Target, a DUF600 family protein from Gammaproteobacteria: MENSVENLYLTIAQSIVNSIDDDWSISIIRAELTEGSIEFQSEYIPTLSPEQPKYFDVPFEIFEAFEELHAVTSGTDNNWNRATFSLEPSGSFNIDFEWDQALADEIESLNNE

Starting design, a 63-residue minibinder: MIVIYEVDGNKFRLPLNTFKDHPRVQIYDKKNGMVYNFERIEDDKDDYYKVKLLKSYPILKKQ

Structure prediction before any mutation:
Amino acid sequence: MENSVENLYLTIAQSIVNSIDDDWSISIIRAELTEGSIEFQSEYIPTLSPEQPKYFDVPFEIFEAFEELHAVTSGTDNNWNRATFSLEPSGSFNIDFEWDQALADEIESLNNE
Amino acid sequence: MIVIYEVDGNKFRLPLNTFKDHPRVQIYDKKNGMVYNFERIEDDKDDYYKVKLLKSYPILKKQ
């Protein structure tokens, strides 16, 4: 269990490094799970221009990793519909999970129109 | 509040929060089998956002 989740985190981190062709001080992927979709907001802070965040495309490997992560982590104790993964060039990373009830309510209201 | 986007005959419903702090969003849409990249167009007042589609392509596994 822990090895599976840790491997997913390492996959995400490696894939971020491979996706950014620039010098950066921090990178962030924010994922929002909606019905049938994952929405990503992905950016990094360039070392030489820290006031100008830049964006990168989330490759399929990261999308697949987040799908697996949700499947492994959401079925026993709690669920989540938002995740924030941050990475430093050193390899240090952090991930936060959140259940956003307002997001869940907005998605439900779309279904009930 | 929900914002609706129409791209190539497909309609998407996104929560308003999606673009509030982040002008770019990428959507992996399993229902349609597509990836969409959107950018927020300036000129909103926090009530709604106009967006444009930057690119789209199928969700494909690597071979």

The site comprised a target strand running from Ser37 to Glu43, neighbouring Arg30 and Glu32, the loop from Tyr55 to Pro59, and helical surfaces around Phe60, Phe63 and Leu103 to Leu110. The binder's third strand paired with the target at Ile38 and Phe40. All structures and binding effects described here were computed, and only experiment could confirm them. Each mutant was built on the incumbent, the best design so far, and compared with it.

## Mutant 1: N17D, Y28F

These binder mutations were predicted to be neutral, and the starting design stayed. Position 17 made no steady contact either way. Phe28 lost the tyrosine's hydrogen bonds to the target backbone and its packing on target Phe60, but still lay against Phe40, Val58 and Phe63, suggesting that the ring mattered more than the hydroxyl.

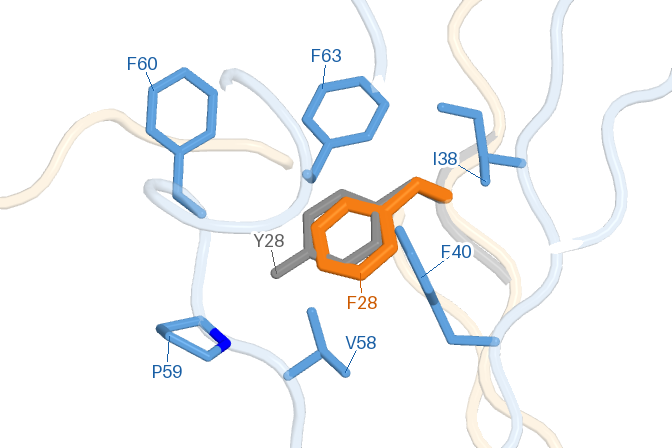
Y28F beside target Phe40, Val58, Phe60 and Phe63, with the old side chain gray, the new one orange and target residues blue. These views use one predicted model apiece and draw its polar contacts as dashes; the text follows the consensus of the predictions, so the two can differ.

## Mutant 2: H22S, K55E

This pair was superior by the score and became the incumbent. In a binder loop, Ser22 kept the packing on target Gln41 but gave up histidine's contacts with Arg30. Binder Glu55 replaced a salt bridge to target Asp57 with a like-charge approach. These losses did not explain the gain, and neither mutation was tested alone.

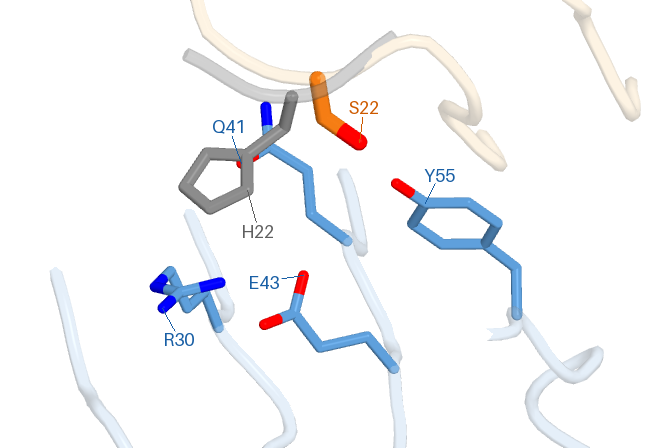
H22S near target Arg30, Gln41 and Glu43.

## Mutant 3: V25E

V25E was predicted to be deleterious and was dropped. In the binder's pairing strand, valine had only grazed target Phe40 and Gln41. Glutamate brought a negative charge close to target Glu39, so repulsion was a plausible cause.

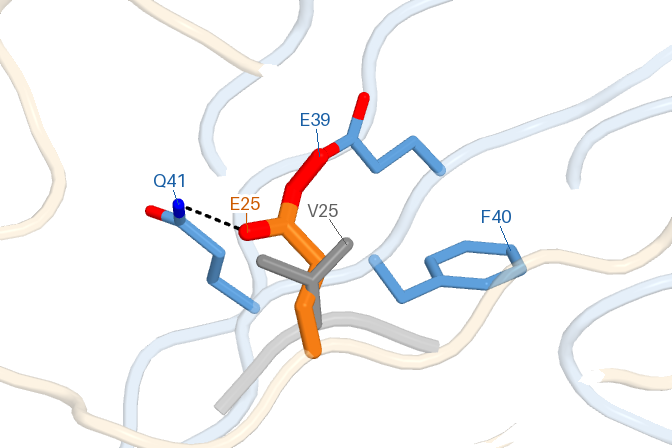
V25E beside target Glu39, Phe40 and Gln41.

## Mutant 4: P15D

By the model, P15D made binding more likely, and it was kept. Proline, in the binder's second strand, had rested on target Glu106. Aspartate packed on Glu32 despite their like charges and formed a backbone hydrogen bond to Glu39, perhaps because it supplied the amide hydrogen that proline lacks. Binder Arg13, Thr18 and Asp29 also gained hydrogen bonds.

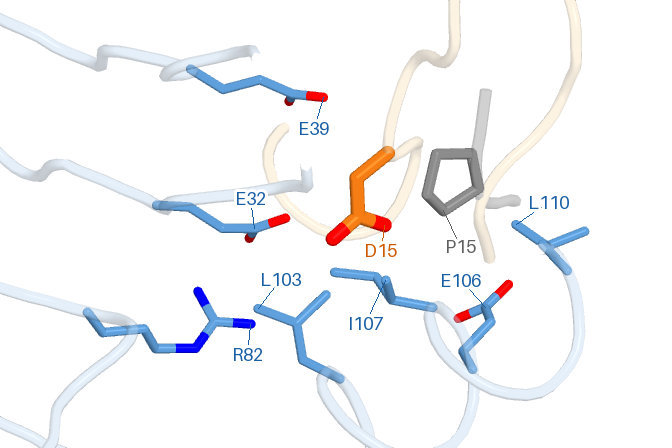
P15D with target Glu32, Glu39, Arg82 and Glu106.

## Mutant 5: R24V

This mutant was far inferior by the score and was discarded. Both side chains, at the start of the binder's pairing strand, packed on target Tyr55, so the contacts did not account for the drop. Arginine's length may have covered the ring better, or its charge may have suited the acidic target.

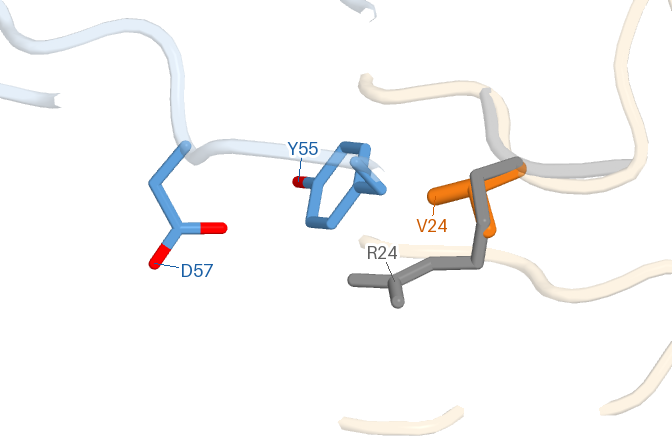
R24V near target Tyr55 and Asp57.

## Mutant 6: I2L, P23I, L60Y

The model made this triple mutant much less likely to bind, leaving the incumbent in place. In the binder's first strand, Leu2 packed on target Leu103 instead of Leu110. Binder Ile23 lost proline's contact with target Tyr55, while binder Tyr60 settled against target Phe60. Losing the loop proline could have been costly, but the effects were not separable.

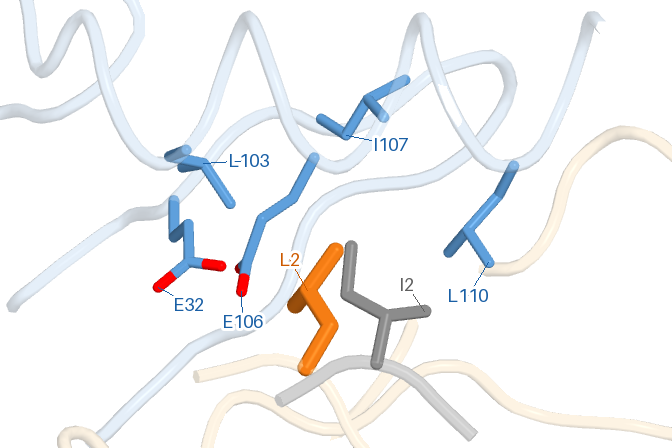
I2L beside target Leu103, Glu106, Ile107 and Leu110.

## Mutant 7: S22T

S22T was predicted to be strongly deleterious and was rejected. Threonine still packed on target Gln41, but binder Asp15 and Thr18 lost their hydrogen bonds to Glu39, and Pro23 left target Tyr55. A branch so near the backbone may have displaced the loop and its neighbours.

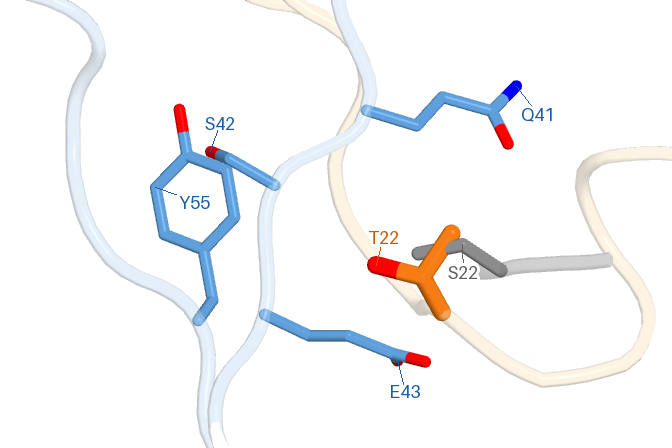
S22T with target Gln41, Ser42, Glu43 and Tyr55.

## Mutant 8: L14I, E55K, L60I

The score was essentially unchanged, and so was the incumbent. Binder Lys55 regained the salt bridge to target Asp57, and binder Asn37 again hydrogen-bonded to that residue. The new isoleucines, like the leucines before them, only brushed target Glu39 and Phe60. Restoring an attractive charge pair thus brought no evident benefit in this combination.

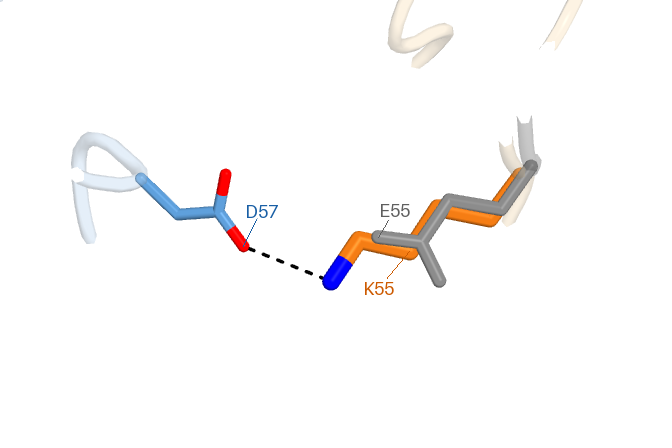
E55K opposite target Asp57.

## Mutant 9: D15S, S22K, Q26K

Together these mutations were far inferior by the score, and none was retained. Binder Ser15 lost the backbone hydrogen bond to target Glu39. Lys22 formed a salt bridge with target Glu43 but approached the positive Arg30, while Lys26 preserved the strand pairing and reached target Asp57. The new salt bridges apparently could not offset the disruption, which included binder Pro23 leaving target Tyr55.

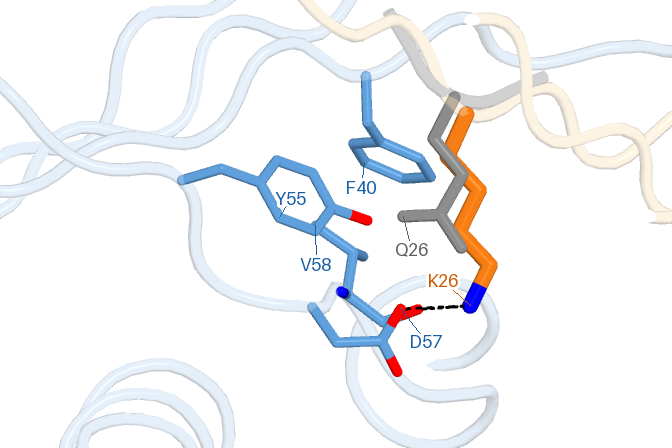
Q26K near target Phe40, Asp57 and Val58.

## Mutant 10: L14S

With L14S, binding was much less likely by the model, and leucine stayed. Serine gained a hydrogen bond to target Glu39, which leucine had scarcely reached, but binder Ile2 lost its hydrogen bond to Glu106 and its packing on Leu110. A hydrophobic residue in this strand probably supported the binder's own fold, and through it contacts some distance away.

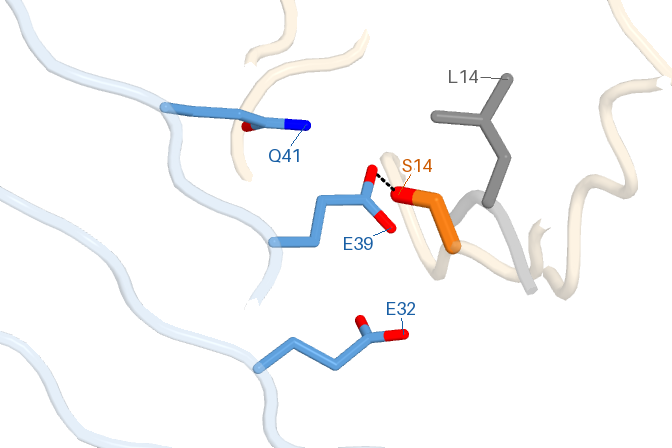
L14S near target Glu32, Glu39 and Gln41, with the old binder laid onto the new pose.

## Mutant 11: R24W, K30G, L60Y

This combination was predicted to be deleterious and was set aside. Binder Trp24 packed on target Phe56 as well as Tyr55, and binder Tyr60 made no steady contact. Gly30 kept the backbone pairing with target Gly36 but lost lysine's packing on Phe63 and salt bridge to Glu67. That loss was a plausible cause, although removing binder Arg24 may also have contributed.

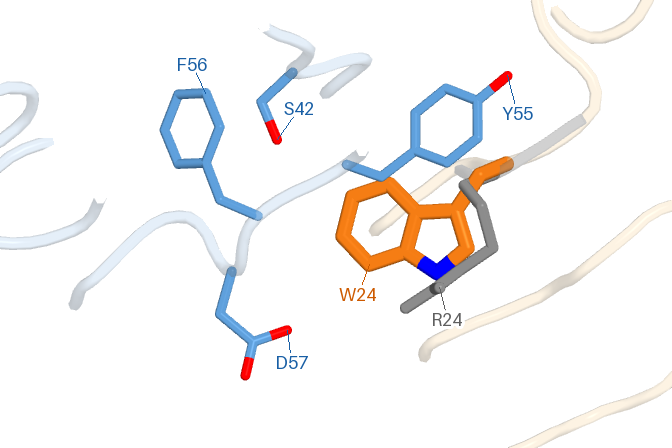
R24W beside target Tyr55, Phe56 and Asp57.

## Mutant 12: Y28P, K31R

The double mutant was inferior by the score and went no further. Binder Pro28 still touched target Phe40 and Phe63 but lost the pairing with Ile38, as expected for a residue without an amide hydrogen. Binder Lys30 also came unpaired from target Gly36, and Arg31 made no steady contact. The end of the paired strand appeared to have frayed.

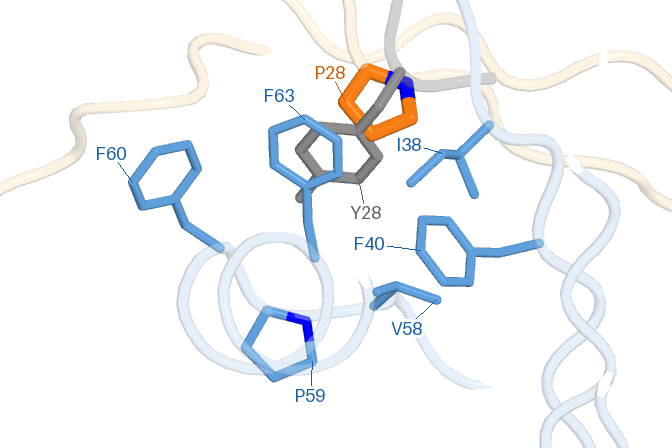
Y28P among target Ile38, Phe40, Val58 and Phe63.

## Mutant 13: Y28F, L60V

These mutations were predicted to be neutral and were not adopted. Binder Phe28 again preserved the pairing with target Ile38 and the packing on Phe40, Val58 and Phe63. Binder Val60, like leucine, only skimmed target Phe60. The tyrosine hydroxyl seemed dispensable in this background too.

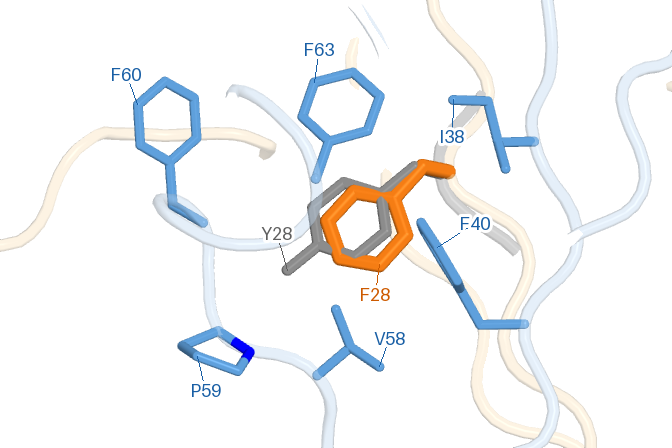
Y28F with target Ile38, Phe40, Val58 and Phe63.

## Mutant 14: Y28L

Y28L was less likely to bind, by the model, so tyrosine remained. Leucine maintained the backbone pairing and packed on target Ile38 and Phe63, but no longer reached Phe40, Val58 or Phe60. Since phenylalanine had been tolerated, the pocket appeared to need the size and flat shape of an aromatic ring.

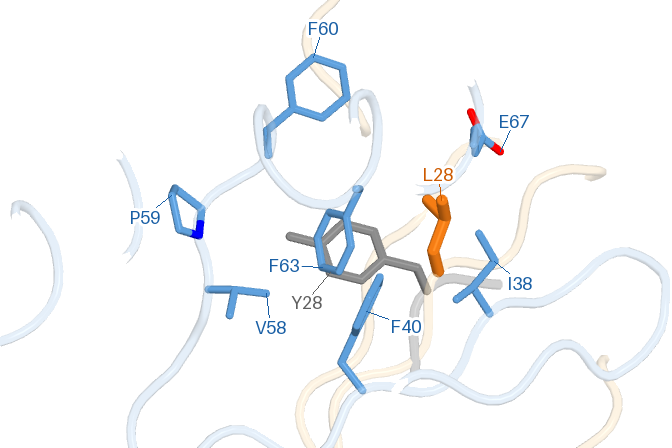
Y28L among target Ile38, Phe40, Val58, Phe60 and Phe63.

## Mutant 15: D15S, N32Y, D43E

A strongly deleterious effect was predicted, and the incumbent stood. Binder Ser15 hydrogen-bonded to target Glu32 and this time kept the backbone bond to Glu39. Binder loop positions 32 and 43 had no steady contacts before or after. The contacts left the large drop unexplained, though serine's showing suggested that an amide hydrogen at position 15 might not be enough.

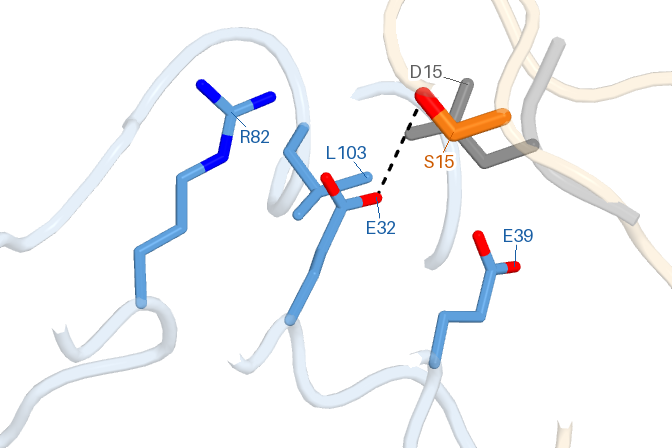
D15S near target Glu32, Glu39 and Arg82.

## Mutant 16: T18R, L60P

This mutant was about level by the score and was not kept. In the binder's helix, Arg18 exchanged threonine's hydrogen bond to target Glu39 for a salt bridge with Glu32 and packing on Glu32 and Gln41. It also came close to target Arg82, whose like charge may have cancelled the benefit. Binder Pro60 packed on target Phe60.

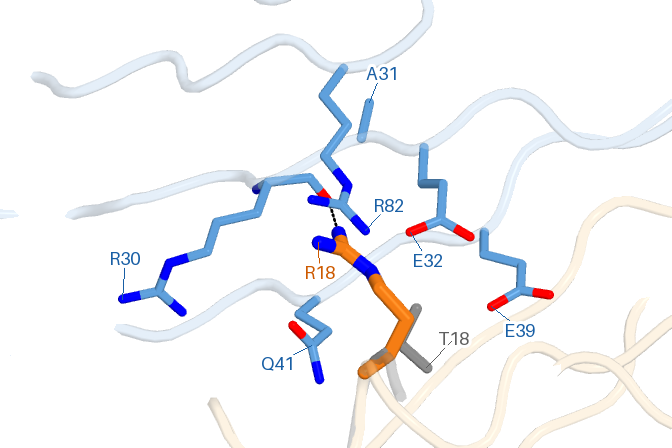
T18R amid target Arg30, Glu32, Glu39, Gln41 and Arg82.

## Mutant 17: T18M, F19L, D21E

These helix mutations were predicted to be beneficial and gave a new incumbent. Binder Met18 lost the hydrogen bond to target Glu39 but lay across Arg30, Glu32, Glu39 and Gln41. Glu21 packed on target Arg30, which aspartate had hardly reached, while Leu19 remained marginal. A flexible, uncharged side chain at position 18 may have suited this mixture of charges, although the credit could not be divided.

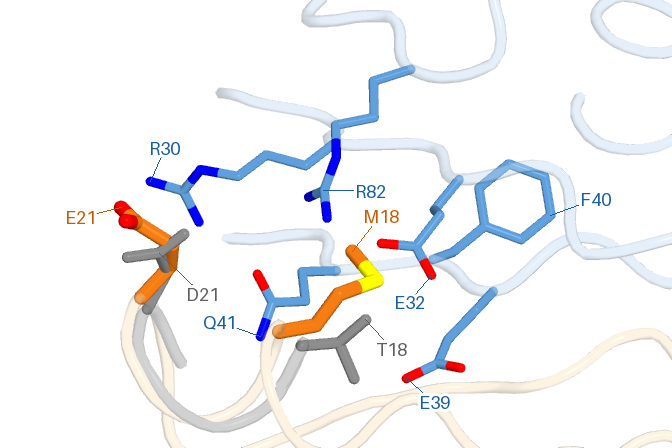
T18M and D21E with target Arg30, Glu32, Glu39 and Gln41.

## Mutant 18: L14I, E55K, L60K

By the model this mutant was more likely to bind, and it replaced the incumbent. Binder Lys55 and Asn37 re-engaged target Asp57, and Met18 shifted from target Arg30 to Phe40. Binder Ile14 and Lys60 made only glancing contact. L14I and E55K had been part of the neutral mutant 8, so the difference might have come from Lys60, which added positive charge near an acidic target, or from the altered helix.

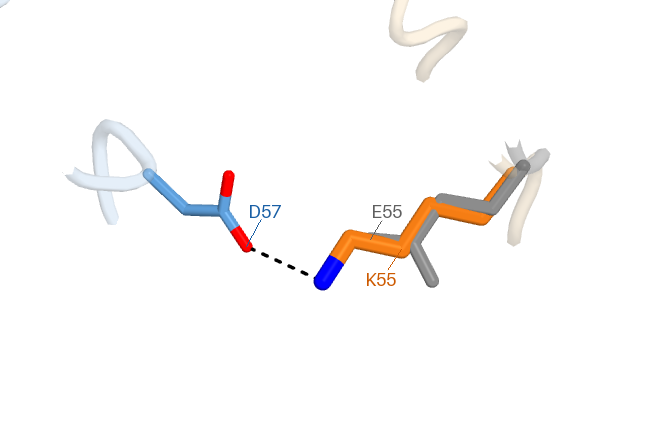
E55K beside target Asp57.

## Mutant 19: D29S, N32Y, D47G

These mutations were inferior by the score and were discarded. Binder position 29 stayed at the fringe of target Gly36 and Ser37, and positions 32 and 47 made no steady contact. Binder Glu21 lost a salt bridge to target Arg30, and Met18 left Phe40, pointing to an indirect effect that the mutated sites did not themselves explain.

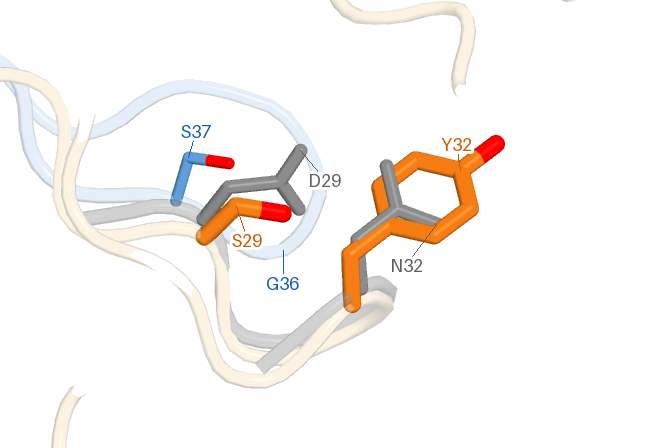
D29S and N32Y with target Gly36 and Ser37.

## What the target favored

The best design was mutant 18: MIVIYEVDGNKFRIDLNMLKESPRVQIYDKKNGMVYNFERIEDDKDDYYKVKLLKSYPIKKKQ

It carried L14I, P15D, T18M, F19L, D21E, H22S and L60K, with position 55 back at its original lysine. It was far superior to the start by the score, and its interface was predicted with confidence.

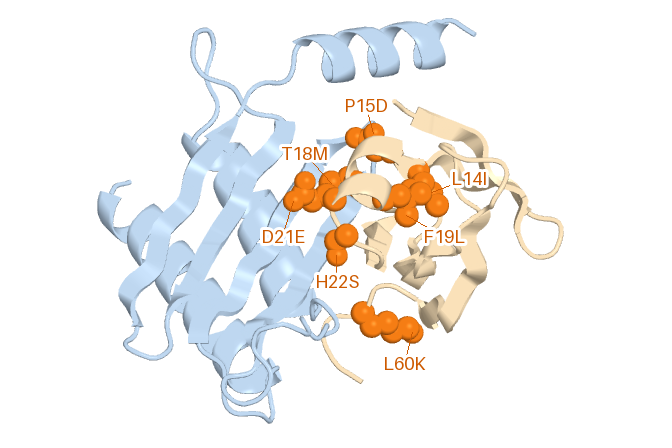
The whole final complex, with the target pale blue, the binder pale orange and side chains that differ from the start shown as orange spheres.

The predictions favored an unbroken backbone pairing from binder Gln26, Tyr28 and Lys30 to target Phe40, Ile38 and Gly36, with an aromatic ring, tyrosine or phenylalanine, at position 28. Around this core, the best design placed binder Ile2 on the target's Leu103 to Leu110 helix, Pro23 and Arg24 on target Tyr55, and Lys30 against target Glu67. Binder Lys55 paired with target Asp57, though its own contribution was uncertain.

Near target Glu32, Glu39 and Gln41, the model preferred aspartate at binder position 15, a small serine at 22 and a hydrophobic residue at 14, and it favored Met18 and Glu21 as part of a combined helix change. It disfavored proline or leucine at 28, an acid at 25, valine at 24, threonine at 22 and serine at 14. An added salt bridge or hydrogen bond was not in itself a sign of better predicted binding, particularly when established contacts were lost elsewhere.